# Nanobody edits against a DUF2508 domain-containing protein

The target was a DUF2508 domain-containing protein from Eubacteriales.

Target sequence: MDYLAWGEEYLLEADRLRARVRLLRCQAASFAEGSEADKLEERAQLLYSMYLDCLHVGNHLMRCGRLR

Starting nanobody, numbered sequentially rather than by an antibody scheme: EVQLVESGGGLVQPGGSLRLSCAASGYTVSSRPHGWYRQAPGKGREFVAAIGWLGGTNYADSVKGRFTISRDNSKNTVYLQMNSLRAEDTAVYYCAALDPSRDYTLYWGQGTQVTVSS

Folding the sequences together gives this model.
């Protein structure tokens, strides 16, 4: 598996994670302030860290692949 | 079974340092993201820091430059190094782990008290 193929897999996973974070935050907004909204936001915060990981690693691998 | 046990809290003077530990069992810490949250009396629980499954870190603005999240895979433990502590850092600190295989459910420790007072 080359760097560009690895990078693309991480960037696809980042897109899925970003979509999931947006969904959780949208669901949280449908509740008034309270424990249900807080629980969803707490999940979204850690899921956002997974997104950032995949985005950072994916972008790095894409740079490595483009440099030959 | 998944368990998280926090330790290392205590009473410290402003400007002091503490290192919190979150010992995990039932899974490998490198397989999941972890976070530290804190709850001051009469307030909601707030995000402090996170470490991703690939090792990336991020922090709440209020703790950037003072707190460092890390992990030691050989001890299956996540850490929070807290330096330059302030009275506003007084809270119960909770470790959490996210399980992507269980609909992104969070597992929580029981918390450890940090008190910053002169």
């Amino acid at each position: 598996m080359d760097y560009l193929a690895w990078g693309e897999e991480y960037l696809l996973e980042a897109d899925r994670l970003r979509a999931r974070v947006r969904l959780l935050r949208c669901q949280a907004a449908s509740f008034a302030e309270g424990s249900e909204a807080d629980k969803l936001e707490e999940r979204a915060q850690l899921l956002y860290s997974m997104y950032l990981d995949c985005l950072h690693v994916g972008n790095h691998l894409m740079r490595c692949g483009r440099l030959r | 079974e998944v368990q998280l046990v926090e330790s290392g809290g205590g009473l410290v003077q402003p400007g002091g340092s503490l290192r919190l530990s979150c010992a995990a069992s039932g899974y490998t810490v490198s397989s999941r993201p972890h976070g530290w949250y804190r709850q001051a009396p009469g307030k909601g629980r707030e995000f402090v820091a996170a470490i991703g499954w690939l090792g990336g870190t991020n922090y709440a603005d209020s703790v950037k430059g003072r707190f460092t999240i890390s992990r030691d895979n050989s001890k299956n433990t996540v850490y929070l190094q807290m330096n330059s502590l302030r009275a506003e850092d007084t809270a119960v600190y909770y470790c959490a782990a996210l399980d992507p295989s269980r609909d992104y459910t969070l597992y929580w420790g029981q918390g450890t008290q940090v008190t910053v007072s002169s």

All structures and binding changes below were computed predictions, not measurements.

## 1. Gly56Thr

Gly56Thr in CDR2 was predicted to improve binding. Glycine had offered only a backbone hydrogen bond to target Asp53. Threonine kept it, added further hydrogen bonding to that aspartate and packed against target Leu52 and Asp53. A small hydroxyl side chain apparently suited this part-greasy, part-acidic spot, even though binder Trp53 lost its packing against the aspartate. The edit was carried forward.

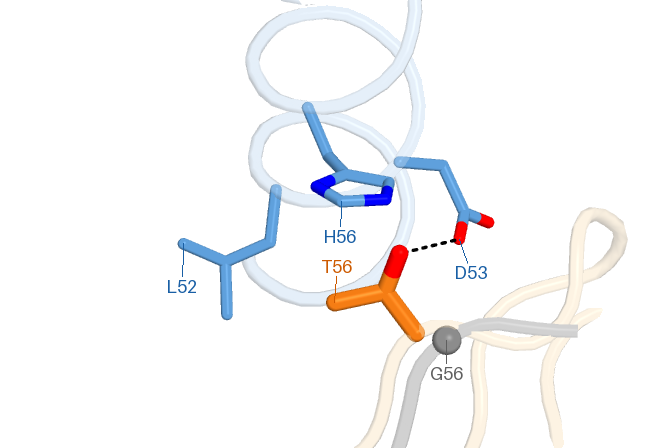
Gly56Thr, with the old residue in gray, the new in orange and target Leu52, Asp53 and His56 in blue. Each close-up shows one of several predicted models, with close polar atoms joined by dashes; the text follows the consensus of the predictions, so the two can differ.

## 2. Asp103Gly

Introducing Asp103Gly in CDR3 was expected to leave binding about the same. The aspartate had formed a salt bridge with target Arg20, whereas glycine only grazed target Arg43. The bridge seemed to add little, as is common when water competes for both charges. The running best kept Asp103.

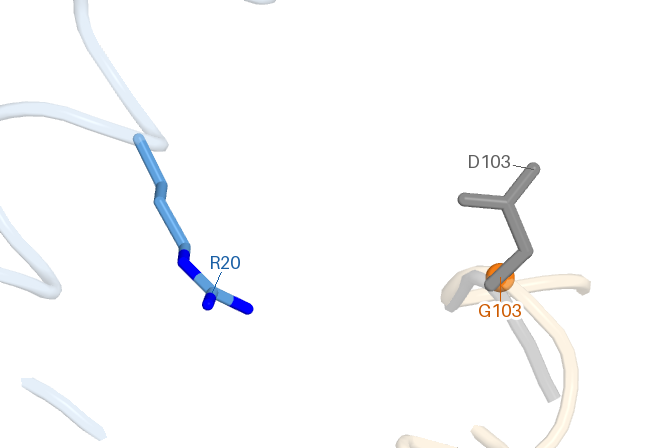
Asp103Gly beside target Arg20.

## 3. Trp53Pro

Benchmarked against the running best, the Trp53Pro mutant ranked higher for predicted binding. This CDR2 position still rested against target Met50 but lost its backbone hydrogen bond to target Asp53, while binder Pro33 gained contact with target Leu46. The smaller, stiffer proline may have helped the loops settle against the helix. It was carried forward.

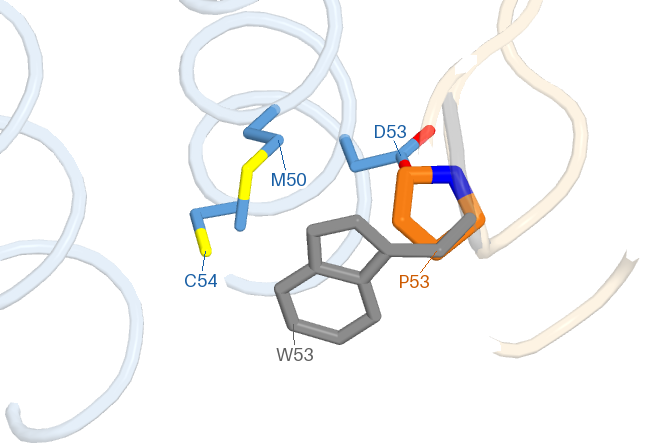
Trp53Pro with target Met50, Asp53 and Cys54.

## 4. Thr56Ser and Asn58Trp

In terms of modelled binding, Thr56Ser and Asn58Trp in CDR2 made the binder superior to the running best. Serine retained threonine's contacts with target Leu52 and Asp53, gained a hydrogen bond to that aspartate's backbone, and hydrogen-bonded to target His56 where threonine had packed against it.

Binder Asn58 had rested only on target Leu52. Tryptophan spread across target Gln45, Tyr48, Ser49 and Leu52 and hydrogen-bonded to the Gln45 backbone. A broad ring plausibly suited these successive helical turns, but neither edit was tested alone. Both were carried forward.

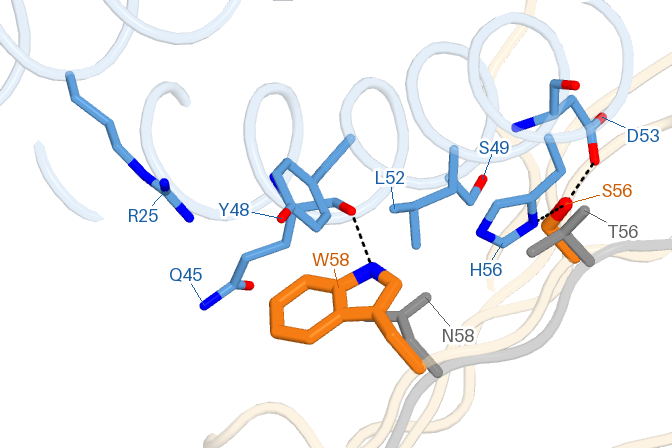
Thr56Ser and Asn58Trp with target residues including Gln45, Tyr48, Leu52, Asp53 and His56.

## 5. Trp58Phe

The computed binding call for Trp58Phe was essentially no change. Phenylalanine covered the same target residues, Gln45, Tyr48, Ser49 and Leu52, without the hydrogen bond to the Gln45 backbone. Binder Leu106 also gained contact with target Arg43. Aromatic coverage thus seemed to matter more than the bond. Trp58 stayed in the running best.

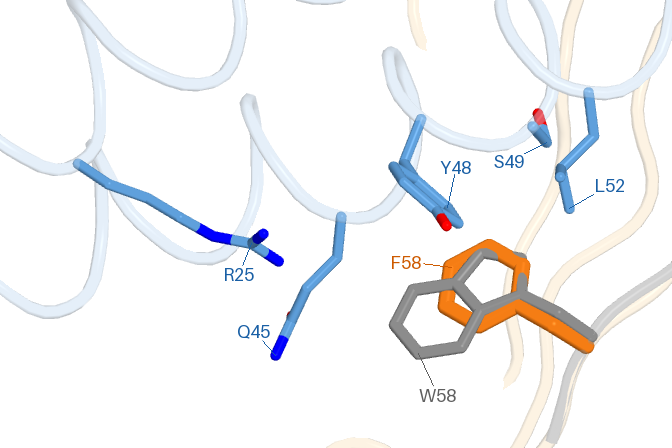
Trp58Phe with target Arg25, Gln45, Tyr48, Ser49 and Leu52.

## 6. His34Leu and Ser56Arg

With His34Leu in CDR1 and Ser56Arg in CDR2, the binder was predicted to grip the target far worse. His34 had only brushed target Leu46, while Ser56 had hydrogen-bonded to target Asp53 and His56. The mutant could not be placed reliably, so its contacts were unknown. Arginine may have been too long for the serine's site, or leucine may have disturbed CDR1. Neither edit was kept.

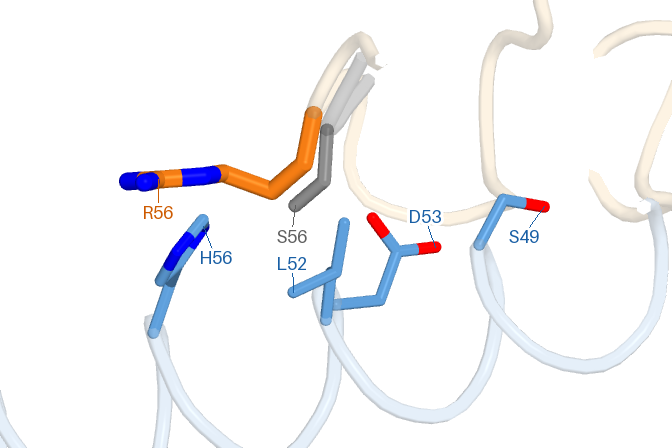
Ser56Arg laid onto the earlier design's pose, with target Ser49, Leu52, Asp53 and His56.

## 7. Leu54Asn

Leu54Asn in CDR2 was predicted to impair binding severely. Leucine had packed against target Asp53 and hydrogen-bonded to it through the backbone. No dependable arrangement emerged for the mutant. Asparagine could in principle make the same backbone bond, so the loss suggested a need for nonpolar bulk or for the loop shape leucine supported. Leu54 was retained.

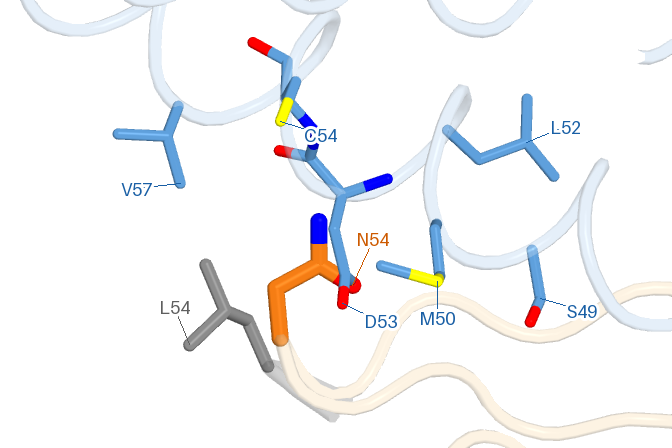
Leu54Asn laid onto the earlier design's pose, with target residues including Met50, Asp53 and Val57.

## 8. Tyr104Gly

Introducing Tyr104Gly in CDR3 was expected to lower binding sharply. The tyrosine had lain against target Arg20 and Leu47, and without it the binder's position was uncertain. Glycine presumably removed a useful packing surface and loosened the loop. The edit was dropped.

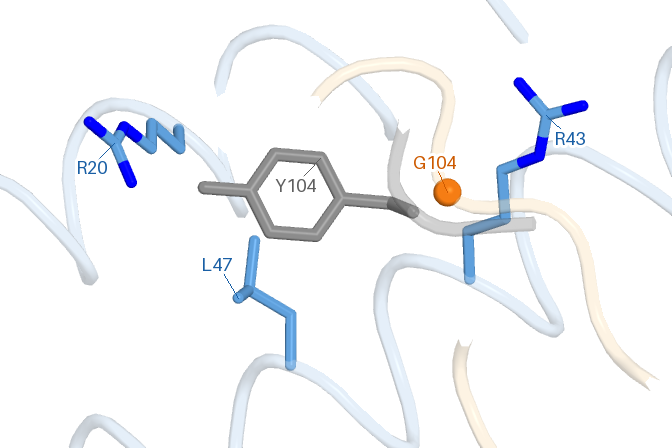
Tyr104Gly laid onto the earlier design's pose, with target Arg20, Arg43 and Leu47.

## 9. Leu54Ile and Leu98Val

Against the running best, the mutant with Leu54Ile in CDR2 and Leu98Val in CDR3 ranked lower for predicted binding. Isoleucine preserved the contacts with target Asp53 and reached target Val57, and binder Ser56 gained a hydrogen bond to the backbone of target Leu52. The shorter valine held target Leu46 but lost target Arg43. That lost reach was a possible cause, though the isoleucine could not be ruled out. Both leucines stayed.

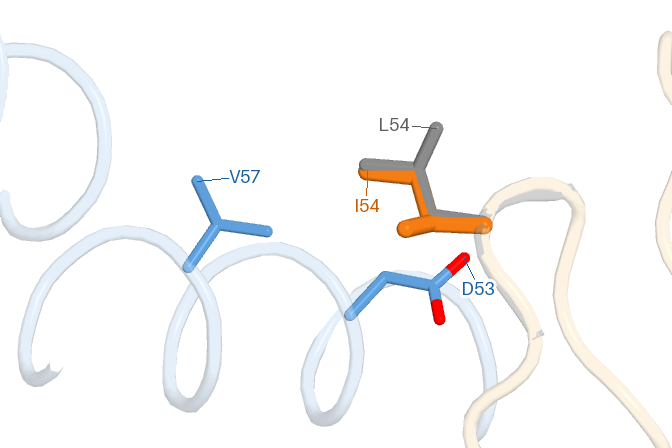
Leu54Ile with target Asp53 and Val57.

## 10. Gly52Glu

In terms of modelled binding, Gly52Glu in CDR2 made the binder far inferior to the running best. Glycine had sat just within reach of target Ser49 and Asp53, and the mutant yielded no trustworthy complex. Glutamate probably crowded a tight space while bringing a negative charge near the aspartate. Gly52 was kept.

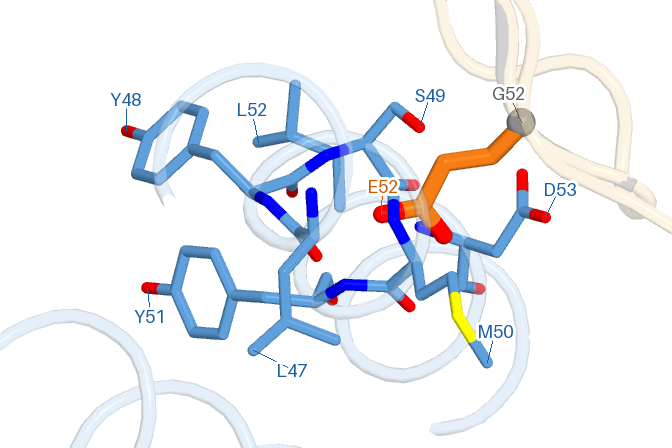
Gly52Glu laid onto the earlier design's pose, with target Leu47 through Asp53.

## 11. Leu98Glu

The computed binding call for Leu98Glu was a large loss. Leucine had packed against target Arg43 and Leu46, whereas the mutant could not be positioned with confidence. Despite the nearby arginine, the site appeared to need nonpolar contact, and burying a carboxylate likely cost more than a salt bridge could repay. The edit was discarded.

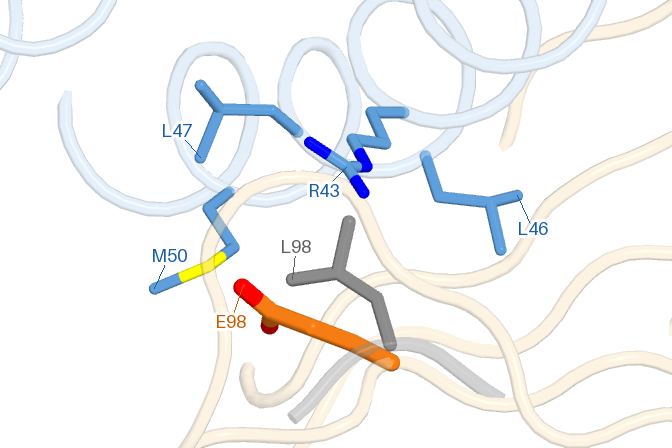
Leu98Glu laid onto the earlier design's pose, with target Arg43, Leu46, Leu47 and Met50.

## 12. Thr57Leu

With Thr57Leu in CDR2, the binder was predicted to grip the target worse. Both side chains only skimmed target Leu52, and binder Leu106 gained packing against target Arg43, so the contacts did not explain the decline. Thr57 remained.

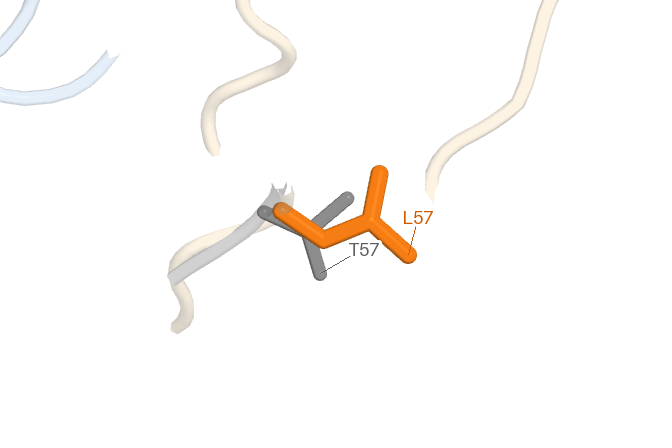
Thr57Leu, with no target residue close enough to be drawn.

## 13. Ala97Trp

Ala97Trp in CDR3 was predicted to impair binding greatly. Tryptophan, like alanine, made only glancing contact with target Leu46. Binder Pro33 lost its packing against that leucine, while binder Leu106 gained contact with target Arg43. The large ring may have crowded the nanobody's own structure without adding useful interface. Ala97 was retained.

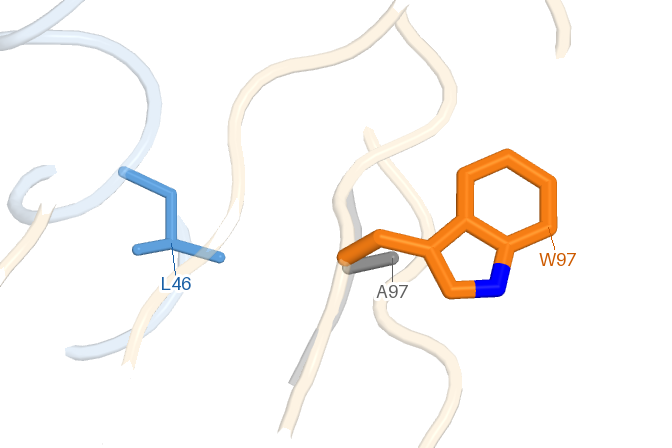
Ala97Trp near target Leu46.

## 14. Pro33Thr

Introducing Pro33Thr in CDR1 was expected to lower binding steeply. Proline had touched target Leu46 and Met50, but threonine held only Leu46. Binder Pro53 also came off Met50, and binder Tyr37 and Trp58 lost their hydrogen bonds to target Gln45. New packing of binder Leu54 against target Val57, and of binder Tyr104 against target Met50, evidently did not compensate. These scattered changes suggested that the rigid proline helped align the wider interface, and it stayed.

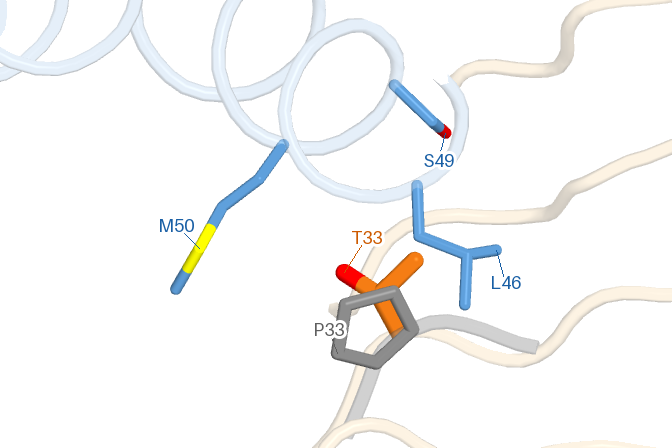
Pro33Thr with target Leu46, Ser49 and Met50.

## 15. Leu98Trp

Benchmarked against the running best, the Leu98Trp mutant ranked far lower for predicted binding. Tryptophan kept target Leu46 and traded target Arg43 for Leu47, and the binder shifted. Binder Phe47 and Ala50 now met target Leu46, and binder Leu54 reached target Tyr10. However, binder Pro33 left target Leu46, and framework Tyr37 lost its packing against target Glu42 and its hydrogen bond to that residue's backbone. The ring seemed too large to fit without displacing its neighbours. The edit was dropped.

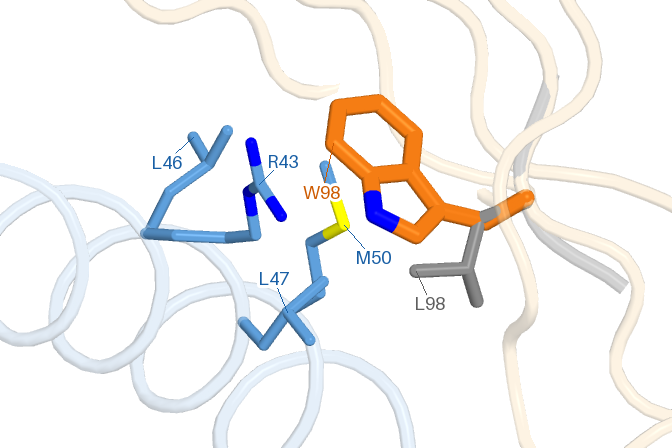
Leu98Trp, with the old binder laid onto the new pose beside target Arg43, Leu46, Leu47 and Met50.

## 16. Tyr104Glu

In terms of modelled binding, Tyr104Glu left the binder far inferior to the running best. Tyrosine had rested on target Arg20 and Leu47. Although glutamate could in principle pair with the arginine, no reliable complex emerged. Together with the glycine mutant, this suggested that the position needed a large packing surface that charge could not replace. Tyr104 was kept.

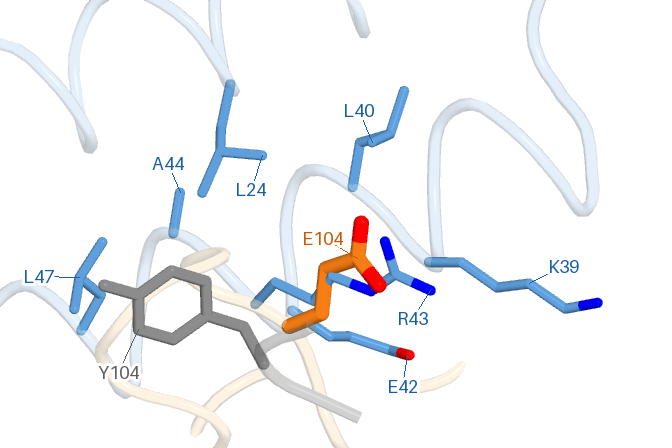
Tyr104Glu laid onto the earlier design's pose, with target residues including Glu42, Arg43 and Leu47.

## The final design

The overall best was mutant 4, which differed from the start by Trp53Pro, Gly56Ser and Asn58Trp, all in CDR2. Its predicted binding was far better than the starting nanobody's, and its interface was modelled with moderate confidence.

Final sequence: EVQLVESGGGLVQPGGSLRLSCAASGYTVSSRPHGWYRQAPGKGREFVAAIGPLGSTWYADSVKGRFTISRDNSKNTVYLQMNSLRAEDTAVYYCAALDPSRDYTLYWGQGTQVTVSS

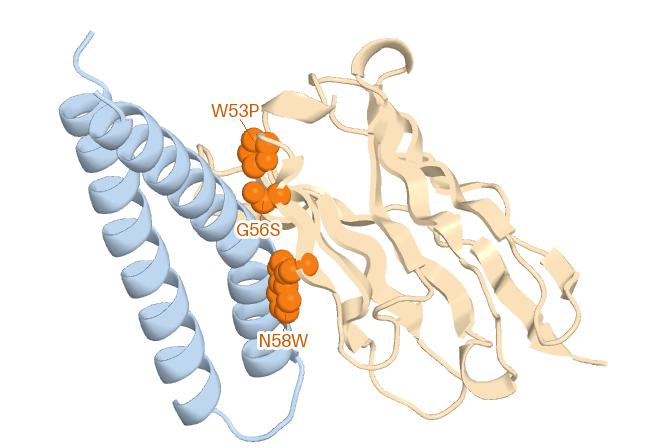
The final complex, with the target in pale blue, the binder in pale orange and the side chains of Trp53Pro, Gly56Ser and Asn58Trp as orange spheres.

## What this target wants from a binder

The predictions favored closely fitted nonpolar packing around target Leu46, Leu47 and Met50. Binder Pro33, Pro53 and Pro100 covered the methionine, position 98 did best with a leucine-sized hydrophobe, and position 104 with a tyrosine ring against target Arg20 and Leu47.

In CDR2, they favored glycine at 52, leucine at 54 and a small hydroxyl side chain at 56, with the backbone of residues 54 to 56 hydrogen-bonding to target Asp53. At binder position 58, tryptophan and phenylalanine served about equally to span target Gln45 to Leu52. Binder Tyr37, Arg45, Phe47, Leu106 and Trp108 covered the region around target Glu42 and Gln45, but were never edited.

The predictions disfavored glutamate at binder positions 52, 98 and 104, tryptophan at 97 and 98, threonine at 33, asparagine at 54, glycine at 104 and, less strongly, leucine at 57. The salt bridge from binder Asp103 appeared dispensable, so among the positions tried, shape and packing seemed to count for more than charge pairing.